Student: Which surface of the target does this binder cover?

Tutor: It covers a patch of loops, with adjoining strands and helices, on a DUF2513 domain-containing protein. The patch mixes aromatic, polar and charged side chains, and the 92-residue minibinder lays its first two helices across it.

Student: Here is the target sequence: MQTDLEYLKGMLGVFIKAGGPLISANDLKKAGYEISSDKGLFHYYQLIERGYISNHFLEIGDPKKLGLTIGLNEIREWPANVRLTSSGQEFAETLQQKDVFEKLKTISDQPLSVLKDVGVELLKSYAKKKFGLSD

And here is the starting binder: SRKEAAREDAREAIELIREWLAELREPPTAEELEDMKYFVYQFAFNILQFAPPEDKDRARELMRRIARARTAEEVRELLEETDELREELERQ

Folding the sequences together gives this model.
């Protein structure tokens, strides 16, 4: 399965559009991003591995504490409280800017860390141009 | 709303936790005990999020007791006490 940047934009958009600092796996599921599905799991695991998702204790890296898997069953969802880390927020914001997102799609085969770094630089460049940040 | 979302999450969490606990062999491993404590703690945290101001300390006390629990029996008792609080608050 390959990274679908449109899917990631939508999934991370749920965090961005939330009215508070935390969401749950149910919020993602209601928006169409079921993290226990094959596609959801593939993309959510990448976010976990990059440290872009944490719980309210700021713990990262453990799927059990981030809304996946309870007990001995295969992968299941449970409504853990989750948030974007600062790195996750930066990445999510690069996907929300239309011009940046379209350029990132042309290199969507790159690791998420590369996409984030490129996206942040593009976002800075477009922000400077758009807001006339000159003296 | 955030409160309504936390209320719905709490209802689902208690069902999932009970299903999981019913599947565990006794005695649980040390890792399973820590997982039990984590899940029940998060259930209490969901209650804290929707509890009215005058009841938030009740949820916080349960969270402290869950964090200090040393046995599966204690965690199972705390799950039931926490669910009793949830049911009480949902009737308000």
């Amino acid at each position: 399965m390959q990274t679908d940047l449109e899917y990631l934009k939508g999934m991370l958009g749920v965090f961005i559009k939330a009215g508070g600092p935390l969401i749950s796996a149910n919020d993602l599921k209601k928006a169409g991003y079921e993290i226990s599905s094959d596609k959801g799991l593939f993309h959510y695991y990448q976010l976990i591995e990059r440290g872009y998702i944490s719980n309210h204790f700021l713990e990262i890296g453990d799927p059990k504490k981030l809304g996946l898997t309870i007990g001995l069953n295969e992968i299941r969802e449970w409504p853990a409280n989750v948030r974007l880390t600062s790195s996750g927020q930066e990445f999510a914001e690069t996907l929300q800017q239309k011009d940046v997102f379209e350029k990132l799609k042309t290199i969507s085969d790159q690791p998420l860390s590369v996409l984030k770094d490129v996206g942040v630089e593009l976002l800075k460049s477009y922000a400077k141009k758009k807001f006339g940040l000159s003296d | 709303s955030r409160k309504e979302a936390a209320r719905e999450d709490a209802r689902e969490a208690i069902e999932l936790i009970r299903e999981w606990l019913a599947e565990l062999r006794e005695p649980p491993t040390a890792e399973e005990l820590e997982d039990m404590k984590y899940f029940v703690y998060q259930f209490a945290f969901n209650i804290l999020q929707f509890a009215p101001p005058e009841d938030k300390d009740r949820a916080r006390e349960l969270m402290r007791r869950i964090a200090r629990a040393r046995t599966a029996e204690e965690v199972r008792e705390l799950l039931e006490e926490t669910d009793e609080l949830r049911e009480e608050l949902e009737r308000q």

How are candidates judged?

Tutor: Each is built from the baseline, the best design so far, and compared with it. All structures and verdicts on binding are predictions from modeled interfaces, not measurements.

Student: What does L16Q/W20H, in the binder's first helix, do?

Tutor: Computed binding holds about level, so the baseline stays. Glutamine rests against target W78 as leucine does, while histidine loses the tryptophan's packing with target I70 and G71. That packing seems dispensable.

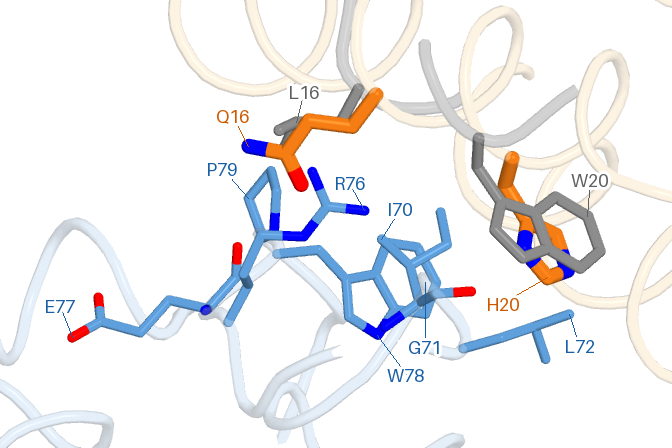
L16Q/W20H near target I70, G71 and W78, with old side chains gray, new ones orange and target residues blue. The close-ups each come from a single predicted structure, whose polar contacts are dashed; the description keeps to bonds found in a majority of the models.

Student: And D9V/L16K?

Tutor: It scores far below the baseline. Binder D9 ordinarily hydrogen-bonds to target S24 and N26, which valine's side chain cannot do, and lysine brings a charge toward target W78. Either could hurt, but the candidate has no reliable placement to inspect.

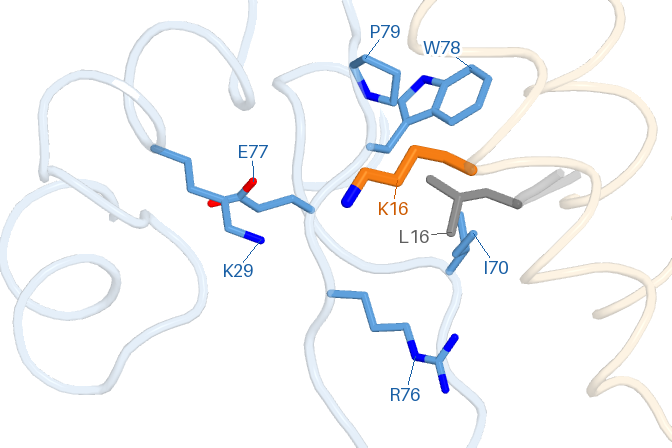
L16K near target I70 and W78.

Student: What about D9K/E12F, on the same helix?

Tutor: Computed binding drops sharply, and the binder's position is uncertain. Both original acids hydrogen-bond to target N26 and lie against P79. A reversed charge and a bulky ring plausibly disrupt that polar spot, though their effects can't be separated.

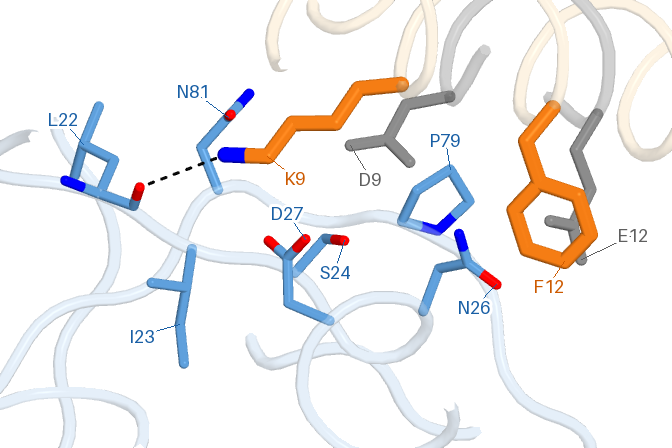
D9K/E12F near target S24, N26 and P79.

Student: How does L16F fare?

Tutor: It is predicted to bind better and becomes the baseline. Phenylalanine keeps the contact with target W78 and also reaches T69, suggesting that a broad ring fills this space better. Elsewhere, binder E23 gains a salt bridge to target R76, while binder W20 lets go of target I70 and G71, and binder F39 of I70.

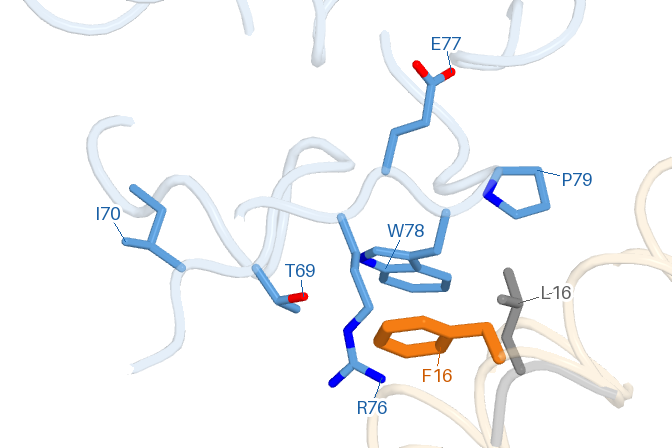
L16F beside target T69 and W78.

Student: What happens with R2M/E8Q/E31D/F45S, spanning both helices?

Tutor: Computed binding falls a long way, leaving no trustworthy arrangement. In the baseline, binder R2, E8 and E31 form salt bridges with target D27, K30 and K64 respectively, and binder F45 sits against target L22 and N81. The candidate removes two charges, shortens a third and discards a ring, so no single cause stands out.

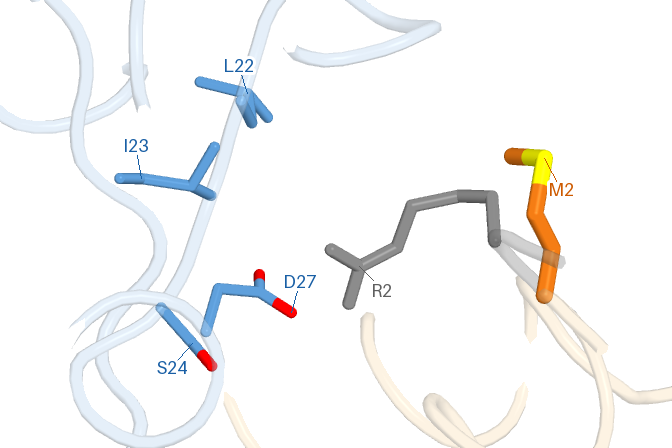
R2M near target L22 and D27.

Student: And E8D alone?

Tutor: It scores about the same and isn't kept. The shorter acid still pairs with target K30, so either length appears to serve.

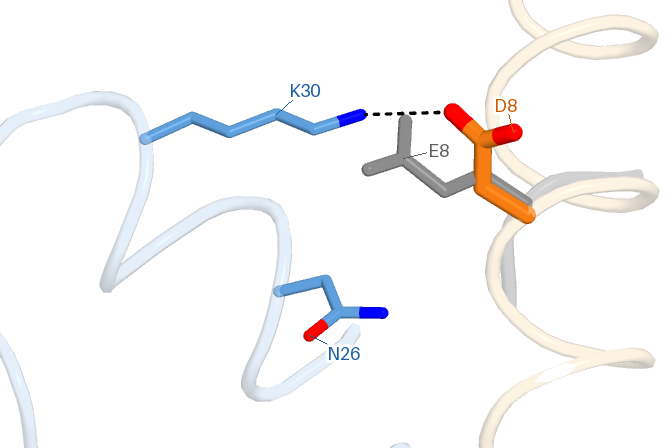
E8D beside target N26 and K30.

Student: What does F16N do?

Tutor: Computed binding goes down. Asparagine still touches target W78 and adds a hydrogen bond to the backbone of target E77, but loses T69. The new bond apparently doesn't repay the loss of the ring's packing.

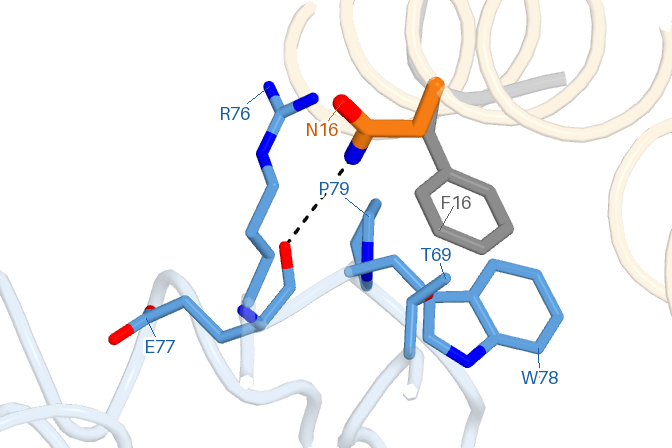
F16N near target T69, E77 and W78.

Student: How about Y41I, in the second helix?

Tutor: That scores below the baseline. Isoleucine meets target F57 just as tyrosine does, while binder E31 loses its salt bridge to target K64. The local contacts don't explain the decline.

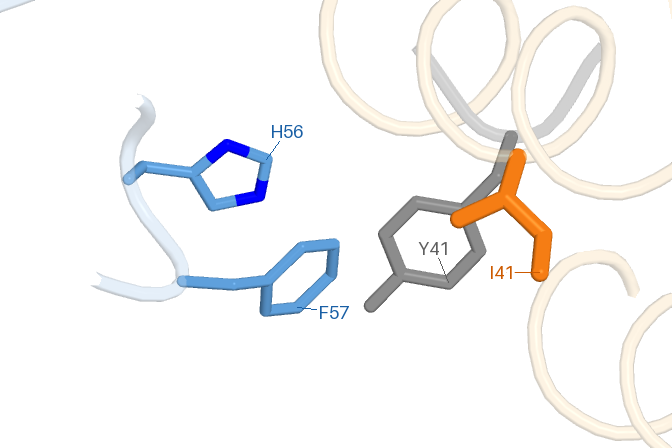
Y41I beside target H56 and F57.

Student: And E12S/Q42N, one substitution in each helix?

Tutor: Computed binding goes up, and both join F16 in the baseline. Serine preserves the hydrogen bond to target N26 and the contact with P79. Asparagine stays against target W78 but switches its hydrogen bond from target H56 to N81. Binder A13 also settles onto target P79. Shorter polar side chains may allow a closer fit, though neither earns the credit alone.

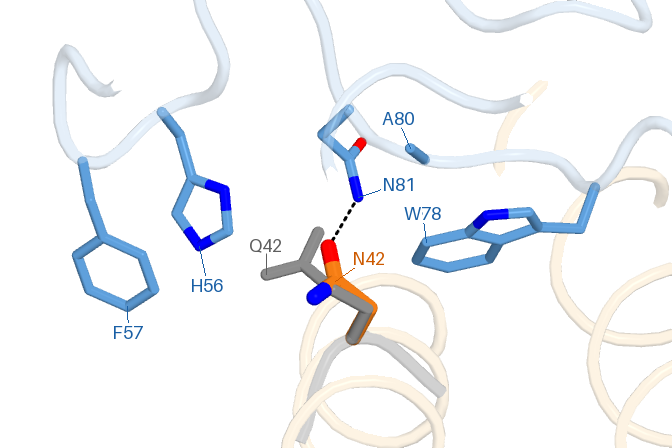
Q42N among target H56, W78 and N81.

Student: What comes of R2Y/E19T/E23L/Y38W?

Tutor: It is predicted to bind much worse. Binder positions 2 and 23 lose their salt bridges to target D27 and R76. Tryptophan at 38 keeps the packing but lacks tyrosine's hydrogen bonds to target N55 and the K65 backbone. Binder Y2 now leans on target G20, and binder T19 on target R76, apparently too little compensation.

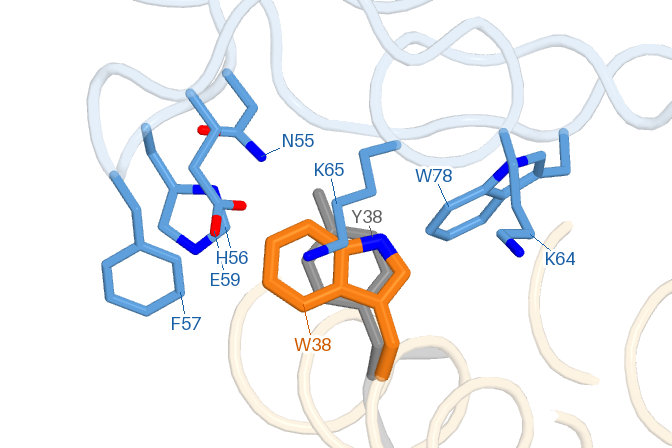
Y38W among target N55, F57, K65 and W78.

Student: And A5E/S12Y/W20F/Q49E?

Tutor: This lands far below the baseline. Binder E5 puts an acid near target D27, where repulsion is likely. Binder Y12 and E49 lose their predecessors' hydrogen bonds to target N26 and N81, and binder A13 comes off target P79. Position 20, only grazing the target before, has no lasting contact. The damage may be shared.

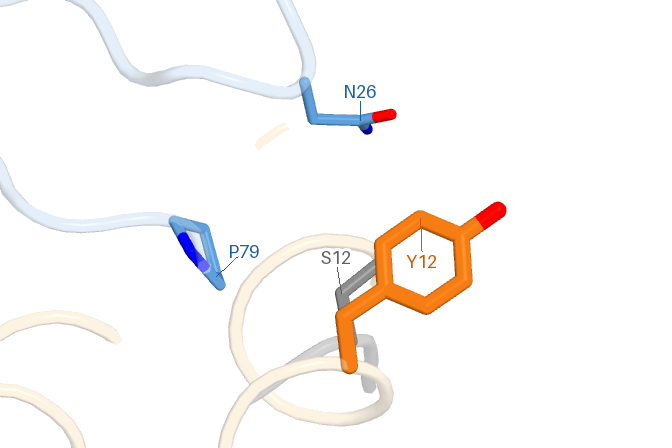
S12Y beside target N26 and P79.

Student: What about D9E/S12V/F16M/E19R, all in the first helix?

Tutor: Computed binding goes down steeply. Binder E9 still hydrogen-bonds to target S24, but neither it nor V12 does so to target N26. Methionine keeps target W78 while trading T69 for I70 and R76, and binder R19 sets a positive charge beside that same arginine. Binder E31 and Y38 also lose their links to target K64 and N55. Lost polar pairing and repulsion could both contribute.

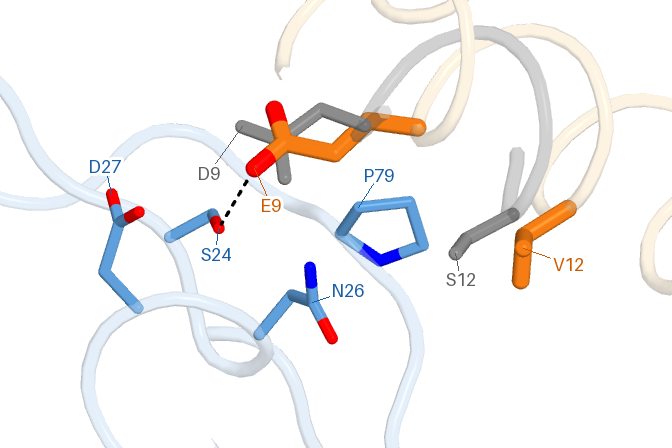
D9E/S12V near target S24, N26 and P79.

Student: How does E8T/E31I/F39I/N46L do?

Tutor: It is predicted to bind far worse, with no dependable bound position. The substitutions remove the acids that pair with target K30 and K64, a ring lying against target K64 and W78, and an amide bonded to target N81. Which loss matters most is unresolved.

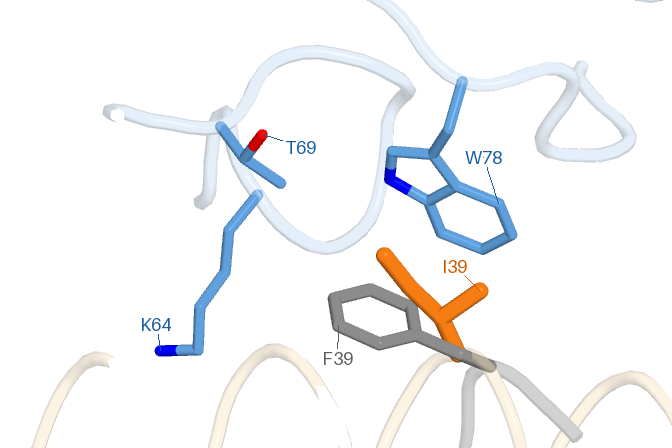
F39I near target K64, T69 and W78.

Student: And Q49R, in the second helix?

Tutor: It scores above the baseline and is carried forward. Arginine retains glutamine's hydrogen bond to target N81, and binder R2 gains contact with target G19. The longer side chain may fit this loop better, but the contacts offer little explanation.

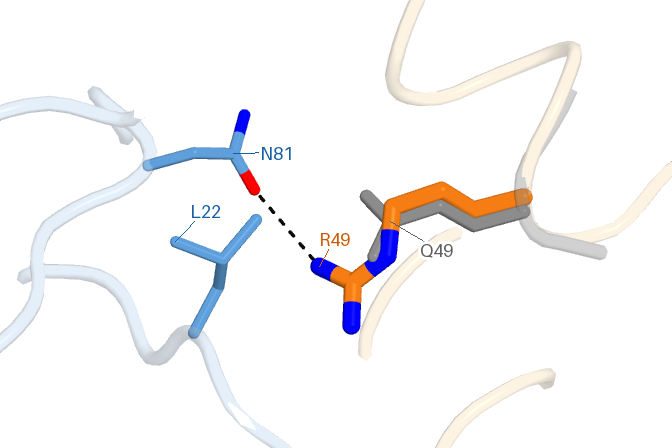
Q49R beside target L22 and N81.

Student: What does A13G/Y38F do?

Tutor: Computed binding is essentially unchanged, so the baseline stands. Phenylalanine gives up the hydrogen bonds to target N55 and the K65 backbone but still nestles against F57, K65 and W78, suggesting that the ring matters more than the hydroxyl. Glycine, like alanine here, only brushes target P79, and binder S12 stops packing there.

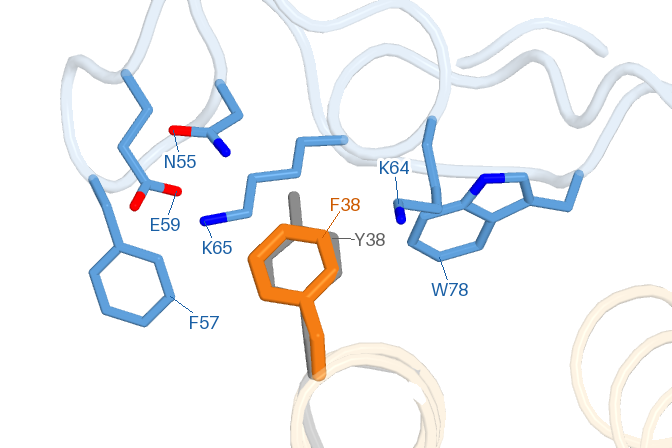
Y38F among target N55, F57, K65 and W78.

Student: And A13G/Y38F/Y41G/R86F?

Tutor: It is predicted to bind better, and all four substitutions are kept. Binder G13 and F38 behave as before, and S12 again leaves target P79. Glycine at 41 gives up target F57, while position 86, in the binder's fourth helix, has no stable target contact in either form. Binder N42 gains a hydrogen bond to the backbone of target P79.

The previous candidate points to Y41G, R86F or both as the difference. Removing the side chain at 41 might let the helix settle in a way isoleucine doesn't, but that is conjecture.

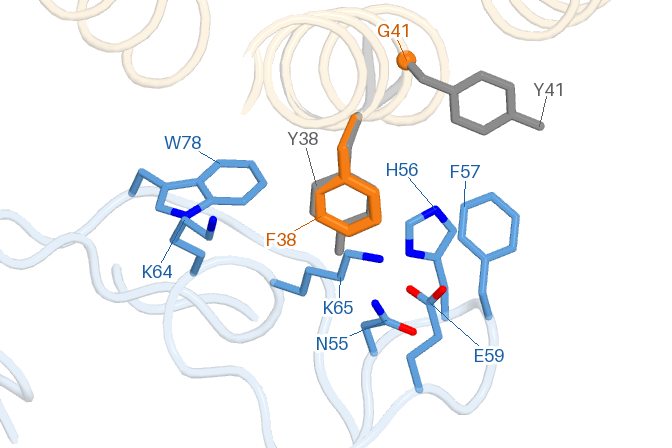
Y38F/Y41G near target H56, F57 and W78.

Student: Which design is best overall?

Tutor: That last candidate, which scores far above the start. It carries E12S/A13G/L16F/Y38F/Y41G/Q42N/Q49R/R86F, and its sequence is: SRKEAAREDARSGIEFIREWLAELREPPTAEELEDMKFFVGNFAFNILRFAPPEDKDRARELMRRIARARTAEEVRELLEETDELFEELERQ

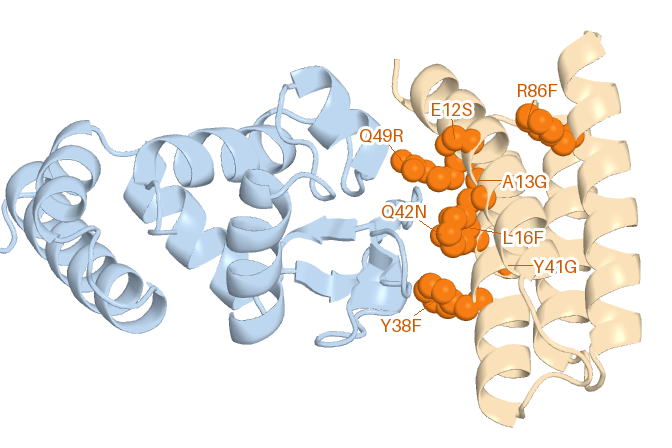
The final complex, with the target pale blue, the binder pale orange and side chains that differ from the start as orange spheres.

Student: So what does this target want from a binder?

Tutor: The predictions favor aromatic packing around target W78, supplied by binder F16, F38 and F39, with the clearest evidence for F16. Tyrosine also serves at 38, and binder F45 covers target L22, H56 and N81.

Around those rings, they favor short polar side chains: binder D9 and S12 at target N26, and binder N42 and N46 at target N81, joined there by the longer R49. Complementary charges complete the interface, with binder R2 facing target D27, binder E23 facing target R76, and binder E31 and D35 facing target K64. Position 41 needs no side chain in the final setting.

They disfavor asparagine in place of F16, and isoleucine at 41. Less certainly, since these substitutions come in groups, they argue against replacing D9, putting hydrophobic or bulky residues at 12, stripping several salt bridges, or adding like charges beside target D27 and R76.